Scientist: The site includes a cysteine in a loop, next to a run of hydrophobic strand residues. It belongs to a bacterial carboxy-S-adenosyl-L-methionine synthase, and the binder is a nanobody, numbered sequentially along its chain.

Target: MKKDTLFATRKEPVPAFDFNESVASVFSDMLERSVPMYRESITRQAELALDFYRSKTLIYDLGCSHGNFGMLAGKRFGDRPFSMVGVDSSPPMIEKYKQRLEQESFRDNIVLVCDRVENLCLGNASVVVVNLTLQFLSLDRRDTLISDIYTALVPGGILLLTEKVLAWDSSIAAVHLDYYSRFKRENGYSELEISQKREALENVLVPETLEVHQQRLARAGFDRMDVWLKWFNFASMIAVKPERPGK

Starting nanobody: QVQLVESGGGLVQAGGSLRLSCAASRRLSSFFAVAWFRQAPGKEREFVAKIIWLIGDTTYGDSVKGRFTISRDKGKNTVYLQMDSLKPEDTAVYYCAAIKAIRKTNRPEDFDYWGQGTQVTVSS

Modelled complex:
Amino acid sequence: MKKDTLFATRKEPVPAFDFNESVASVFSDMLERSVPMYRESITRQAELALDFYRSKTLIYDLGCSHGNFGMLAGKRFGDRPFSMVGVDSSPPMIEKYKQRLEQESFRDNIVLVCDRVENLCLGNASVVVVNLTLQFLSLDRRDTLISDIYTALVPGGILLLTEKVLAWDSSIAAVHLDYYSRFKRENGYSELEISQKREALENVLVPETLEVHQQRLARAGFDRMDVWLKWFNFASMIAVKPERPGK
Amino acid sequence: QVQLVESGGGLVQAGGSLRLSCAASRRLSSFFAVAWFRQAPGKEREFVAKIIWLIGDTTYGDSVKGRFTISRDKGKNTVYLQMDSLKPEDTAVYYCAAIKAIRKTNRPEDFDYWGQGTQVTVSS
């Protein structure tokens, strides 16, 4: 796994963050050292996907990047049949994912689509995964995407959503930022790396409060939802589409 | 770099049957869907049928529904078009096409890769 040192040297100016080839080459390390409880979150998501998946439906991994969720889920399915579509707008991320799949027995269970998630006509899904992706969409497009996901899900299907979240109170938000910086230092990032990456993500990554996310899910029609993993400014959520009457 | 190759075209009597095959130079699991289009002389390309590779869901154009069947064989990496009850108006060049995108419409512009086509001629 190639170590992330993208921000190790001083940059003037600090460019806006871009999911380019340089990022793709270090992305596994970046996630492991920048996303708290990352492995726990995707491990449980793979298990939830297995539990809720229905035959002859799709799993959508929207914003799949180089495929950490799909690789883990494919291994967890083992010999069980499944069908997954991974979507990411970054060509280098999709190329990395293709390379990872070449050696796997489940490579033909996963189709990769290089496109923006806003452009998709989703359908016939029992599981949709959105990890650290909604935060990069403009605010006005987030409602539409969540509504499209709801429509695409079969009754009883699930959305698994992980996002960076804002605390409602500004003083608590400051505590969250401080503890997030401590986490990155503990994982070996320098103060320069931490500050430069924060600057690069300014205006590109726009987080929302947990309440806003929950309200968006409710407006789309999800009738059961839960935050099952919370770490200061990160949350992993499940939302369930109602079953058909008289199922 | 992706090559789609159609086969199975030819001359057939009205009321007869024909089966087209589409083979690809790489795994068809690289695409979301595979489709057949056709083009009669002096006309625009017309959507015939589409299959979603992973789950096998199919869609048909109105003019062929009930007579044509699209199918796939994952083991042979091949898509088929079974054409039954053929009519002279089915005479056309038939094209295999593949799409990576997930689109609602079935316009020729939505498809990324195309075969060279195979002629089907239905005599009266």

Colleague: All the structures and effects we discuss are computed, not measured.

Scientist: The first step is I55V+I102V in the binder. What happens?

Colleague: A large predicted loss. In CDR2, I55 rests against target K56 and L58. In CDR3, I102 touches target V113, L120 and that cysteine, C121, with which it also shares a backbone hydrogen bond. Each valine is only one carbon smaller, yet the variant has no reliable placement, so the cause is unclear. The starting design remains the current lead.

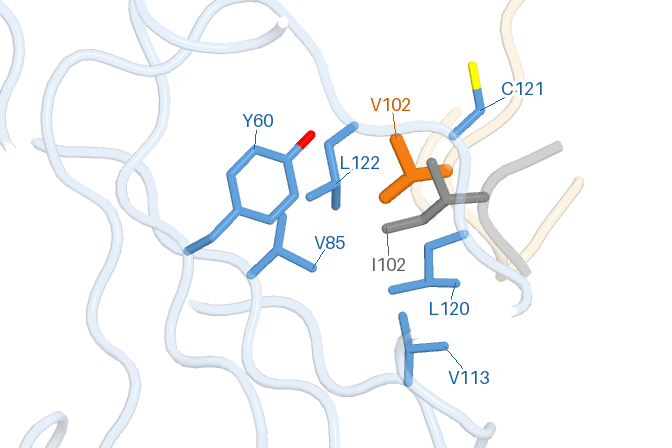
I102V near target V113, L120 and C121, with the old side chain gray, the new one orange and target residues blue. Throughout, dashed lines are the polar contacts of just the one model drawn; a bond that most other predictions lack is treated as absent in the text.

Scientist: What about S29T+S30E+L54G?

Colleague: Computed binding goes down sharply. In CDR1, S29 hydrogen-bonds to target D108, while S30 only grazes target L112. L54 in CDR2 nestles among target L58, S83, N109 and V111. Glycine would strip away that packing, a plausible cause, but the new arrangement is uncertain and all three substitutions come together.

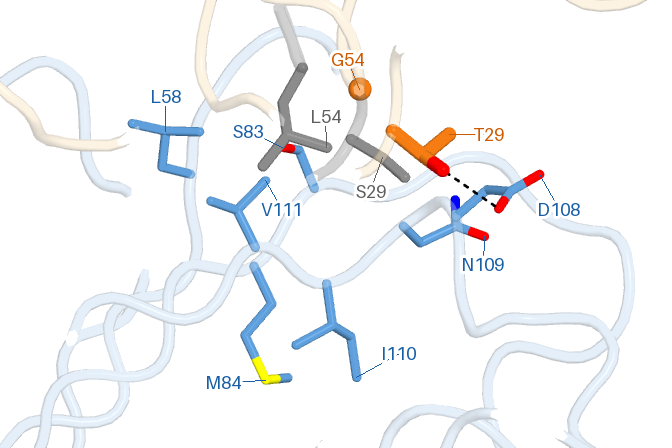
L54G and S29T with target L58, S83, D108, N109 and V111.

Scientist: And F32I+L54H?

Colleague: That is computed to be strongly unfavorable, with no dependable binding geometry. F32 in CDR1 lies against target V85. Isoleucine stays hydrophobic but lacks the broad ring, while histidine at 54 would bring polar atoms toward target L58 and V111. Either could spoil the fit.

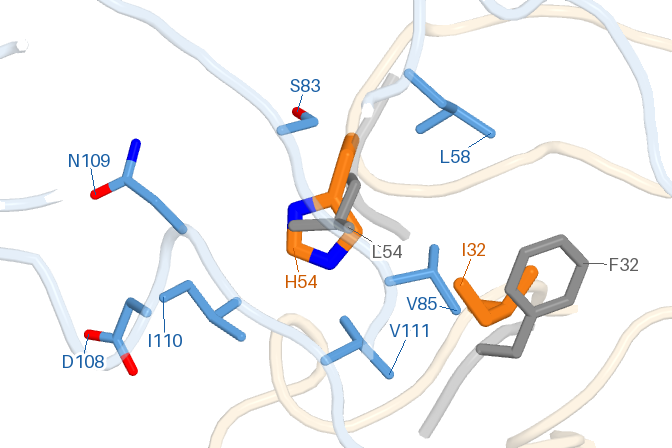
L54H and F32I with target L58, S83, V85 and V111.

Scientist: How does R27W+I55P fare?

Colleague: It is predicted to impair binding severely, and the nanobody's position becomes uncertain. R27 in CDR1 forms a salt bridge with target D108, despite lying against the like-charged R107. Tryptophan cannot supply that charge, and proline could distort CDR2 where it meets target K56 and L58.

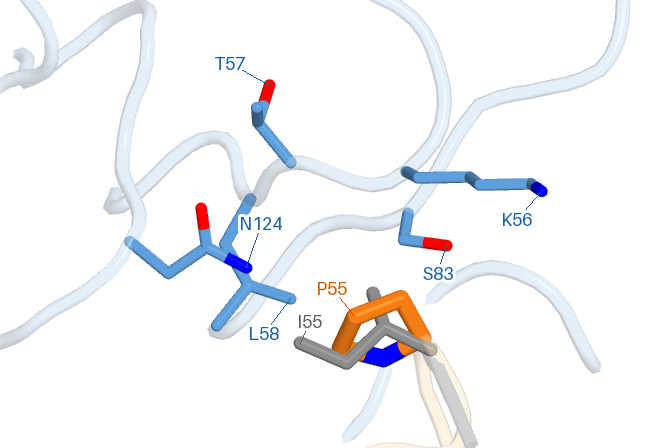
I55P overlaid on the earlier pose, beside target K56, T57 and L58.

Scientist: What does F32R+L54Q do?

Colleague: It brings a large predicted loss. The side chains that cover target V85, L58 and V111 become charged or polar. No trustworthy complex emerges, but I infer that burying such groups against a hydrocarbon surface is costly.

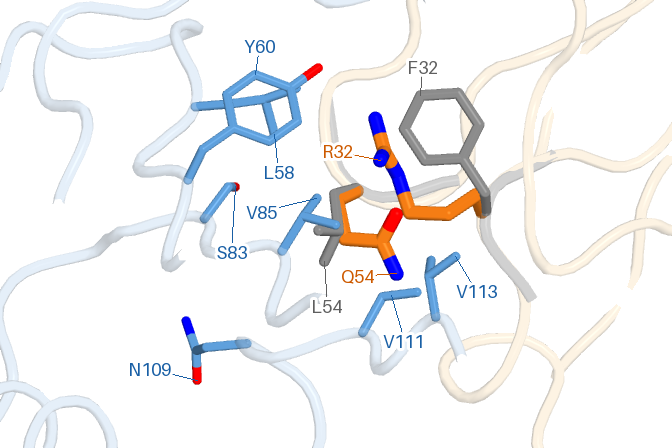
L54Q and F32R overlaid on the earlier pose, with target L58, V85 and V111.

Scientist: What about S30D+E109S?

Colleague: A predicted gain, and this becomes the current lead. The faint contact between S30 and target L112 disappears, and D30 has no consistent partner in this prediction. Binder position 109, in CDR3, makes no lasting target contact before or after. In effect a negative charge moves from CDR3 to CDR1, but the contacts don't explain the gain.

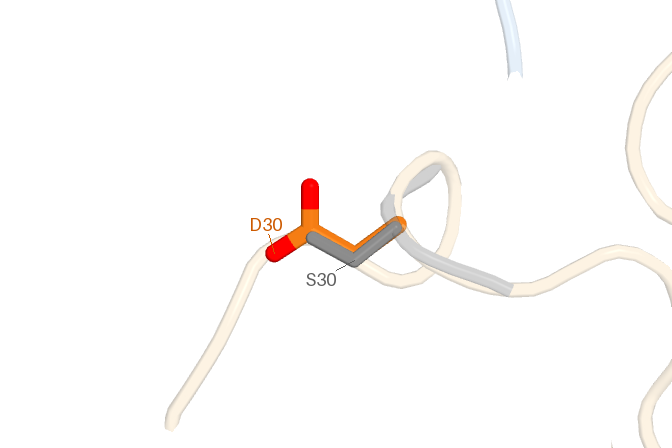
S30D, with no target residue close enough to be drawn.

Scientist: And I55V+F111Y on top of that?

Colleague: Computed binding goes up, so both are carried forward. In the lead, I55 touches target K56, T57, L58 and N124, and valine keeps all but N124. Binder position 111, in CDR3, has no regular target contact with either ring. Valine appears sufficient at 55 in this background, though neither substitution can be credited alone.

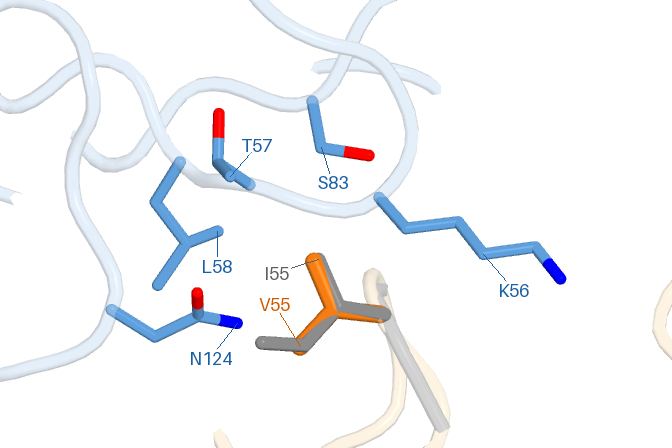
I55V with target K56, T57, L58 and N124.

Scientist: How about F32H+L54I?

Colleague: The pair is predicted to impair binding greatly, leaving no convincing placement. Histidine offers target V85 a smaller, more polar ring. L54 now has a hydrogen bond involving the backbone with target S83, as well as its packing. Isoleucine is just as hydrophobic but branches nearer the backbone, so shape may matter here, unless histidine accounts for the loss.

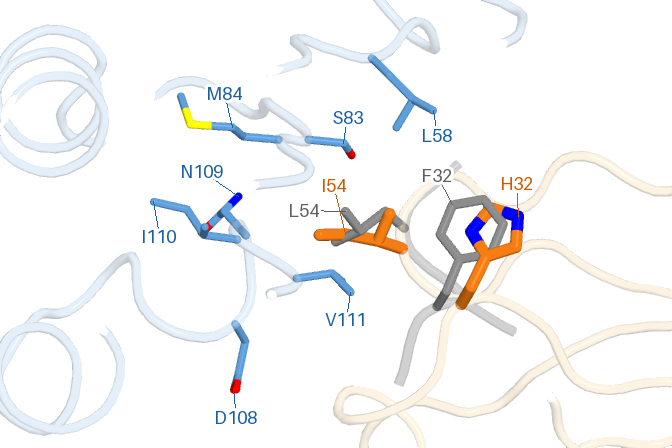
L54I and F32H with target L58, S83, N109 and V111.

Scientist: What comes of F32V+K100M?

Colleague: Computed binding falls steeply. K100 in CDR3 sits near target K98, so methionine should remove a repulsion. Valine at 32, however, may be too short to cover target V85. With the geometry unresolved, I can't tell whether that outweighs a benefit at 100 or both substitutions hurt.

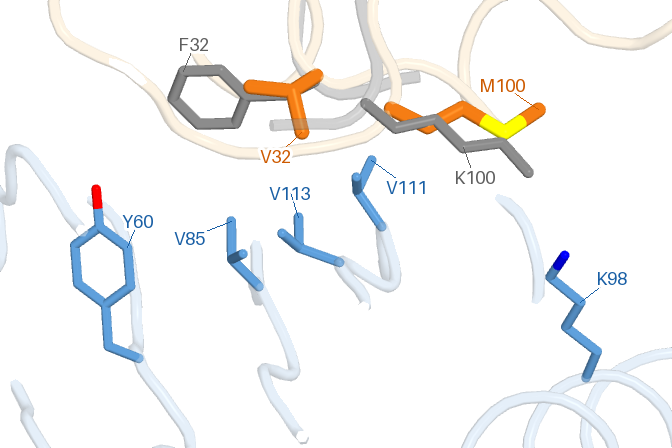
K100M and F32V overlaid on the earlier pose, with target V85 and K98.

Scientist: And S29Y+R103E?

Colleague: A large predicted loss, without a well-defined complex. R103 in CDR3 forms a salt bridge with target D115, and glutamate would turn that attraction into repulsion. Tyrosine keeps a hydroxyl at 29, but probably holds it too far out to reproduce serine's hydrogen bond to target D108.

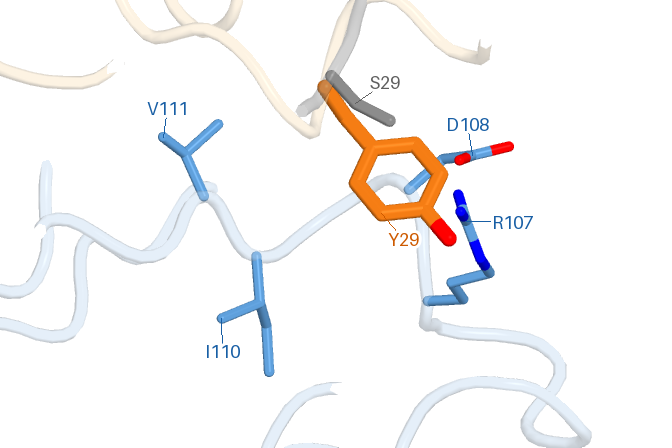
S29Y overlaid on the earlier pose, near target R107 and D108.

Scientist: What about S29N+F32R+I102T?

Colleague: That is computed to be highly unfavorable. Asparagine changes the reach of the group facing target D108, arginine again puts charge by target V85, and threonine brings a hydroxyl toward target V113 and L120. Polarity on the hydrophobic surface is a reasonable suspect, though the new contacts can't be established.

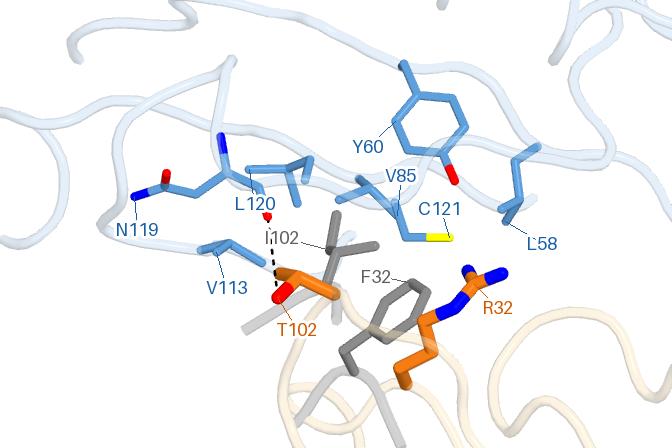
I102T and F32R with target V85, V113, L120 and C121.

Scientist: How does R27K+F31L+I102F do?

Colleague: Computed binding goes down a long way, and the docking is uncertain. In the current lead, R27 bridges to both target E102 and D108. Lysine keeps the charge but lacks arginine's broad hydrogen-bonding head. F31 in CDR1 only brushes target V111. A phenyl ring at 102 might crowd target V113 and L120 and strain the backbone bond to C121.

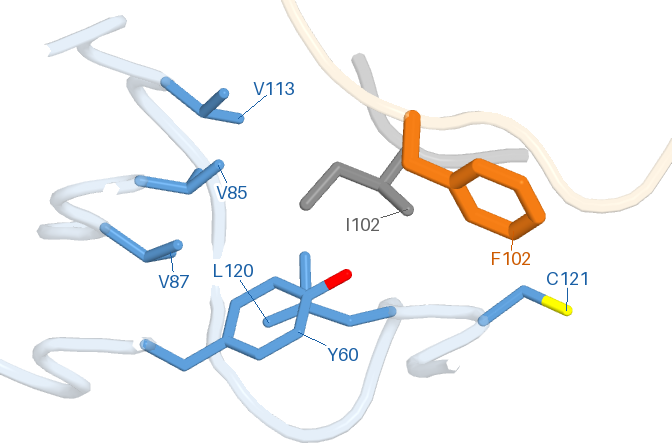
I102F overlaid on the earlier pose, with target V113, L120 and C121.

Scientist: And L54F+R103H?

Colleague: It is predicted to impair binding markedly, with no settled orientation. Phenylalanine may be too bulky for leucine's place between target L58 and V111. Histidine is shorter than arginine and mostly neutral, so it would be a poor salt-bridge partner for target D115.

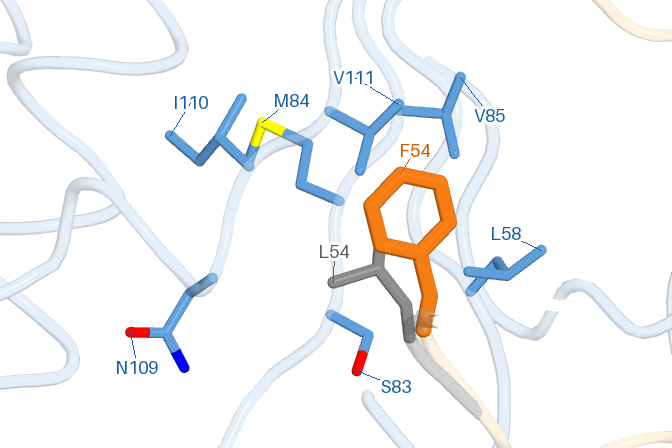
L54F overlaid on the earlier pose, with target L58, S83, N109 and V111.

Scientist: What happens with R27W+D30L?

Colleague: Another large predicted loss. In the current lead, D30 does have a partner, forming a salt bridge with target R107, while R27 pairs with target E102 and D108. The variant can't be placed reliably, but two hydrophobic residues would forfeit all those charge pairs, which may explain the result.

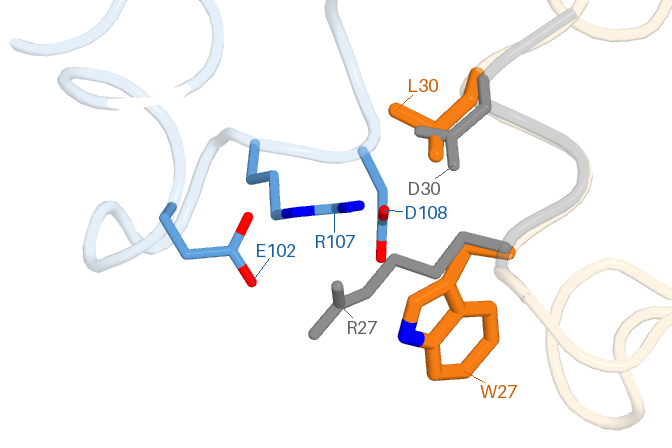
R27W and D30L overlaid on the earlier pose, with target E102, R107 and D108.

Scientist: What about I99G+I102V+T105N?

Colleague: That is computed to be favorable and becomes the current lead. V102 keeps the packing against target V113 and L120 and the backbone bond to C121, though it no longer packs against that cysteine. Positions 99 and 105 have no persistent target contacts before or after. R103 gains contact with target N119, while K104 leaves target C121 and R27 loses its bridge to target E102.

Glycine may let CDR3 settle differently, but no substitution is isolated. Both valines from the first step are now in the lead, so their earlier loss apparently depends on the surrounding sequence.

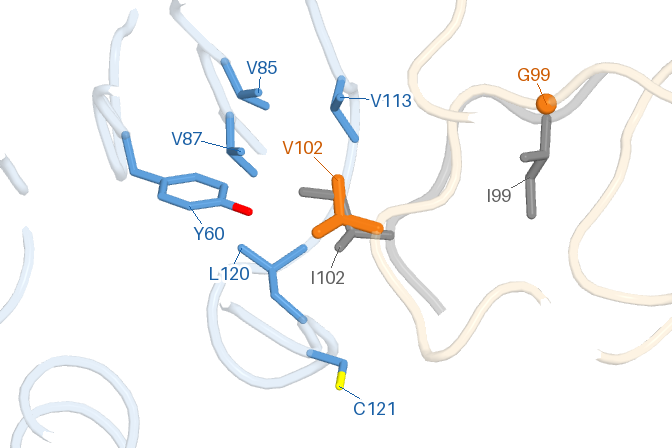
I102V and I99G with target V113, L120 and C121.

Scientist: And S29D+R103D?

Colleague: Computed binding drops heavily, and no clear complex forms. S29 hydrogen-bonds to target D108, and R103 now adds a hydrogen bond to the backbone of target N119 to its bridge with D115. Each new aspartate would face a target aspartate, so repulsion is a likely cause.

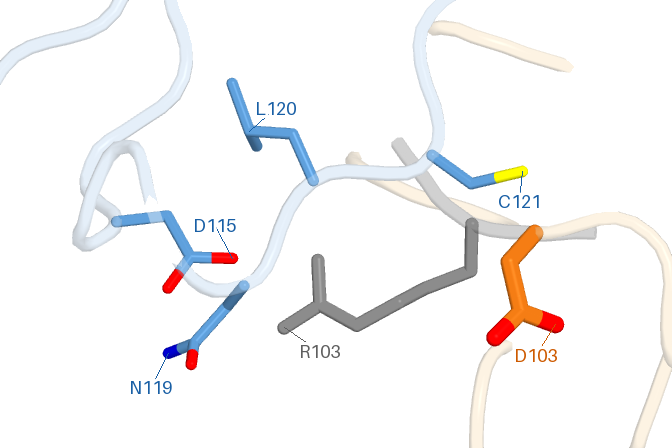
R103D overlaid on the earlier pose, with target D115 and N119.

Scientist: How does L54P+V55G+D57T fare?

Colleague: A large predicted loss, with the placement in doubt. Proline could reshape the backbone near target S83, glycine removes the side chain touching target K56, T57 and L58, and threonine may not preserve binder D57's hydrogen bond to target N124. Much of CDR2's contact surface changes at once.

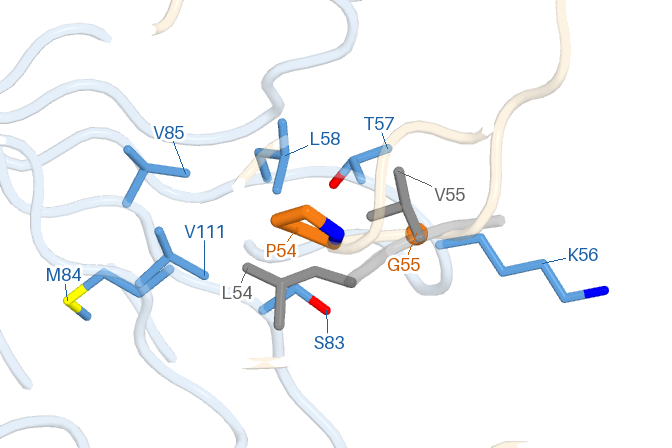
L54P and V55G overlaid on the earlier pose, with target K56, T57, L58 and S83.

Scientist: So which design is best overall?

Colleague: The one carrying S30D+I55V+I99G+I102V+T105N+E109S+F111Y. It shows a large predicted gain over the start, and its interface is modelled with confidence.

Final nanobody: QVQLVESGGGLVQAGGSLRLSCAASRRLSDFFAVAWFRQAPGKEREFVAKIIWLVGDTTYGDSVKGRFTISRDKGKNTVYLQMDSLKPEDTAVYYCAAGKAVRKNNRPSDYDYWGQGTQVTVSS

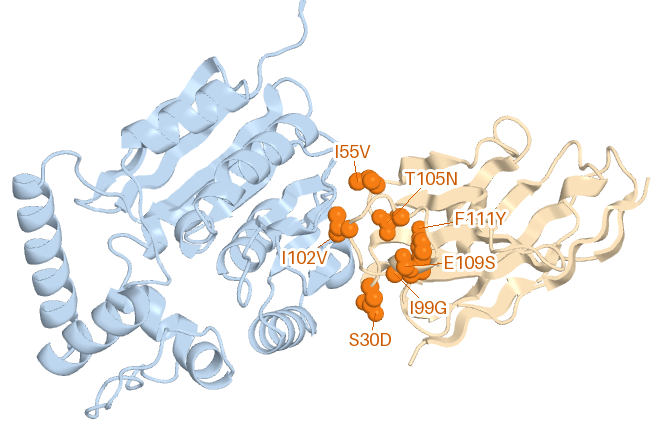
The final complex, with the target pale blue, the binder pale orange and side chains that differ from the start as orange spheres.

Scientist: What does this target want from a binder?

Colleague: The predictions favor a hydrophobic center with matched polar edges. Binder F32 covers target V85, and L54 fits among target L58, S83, N109 and V111. Every variant replacing either loses heavily, though always alongside other substitutions. Compact aliphatic residues suit 55, against target K56, T57 and L58, and 102, against target V113 and L120, with the backbone bonded to C121.

At the edges, they favor arginine at 27 for target D108, a small serine at 29 for that same aspartate, aspartate at 57 for target N124, and arginine at 103 for target D115 and N119. They disfavor combinations that put polar groups or extra bulk into the center, proline or glycine at 54 and 55, or acids opposite the target's aspartates. Each predicted gain keeps these anchors, at most trimming isoleucine to valine, and includes changes at positions with little or no target contact.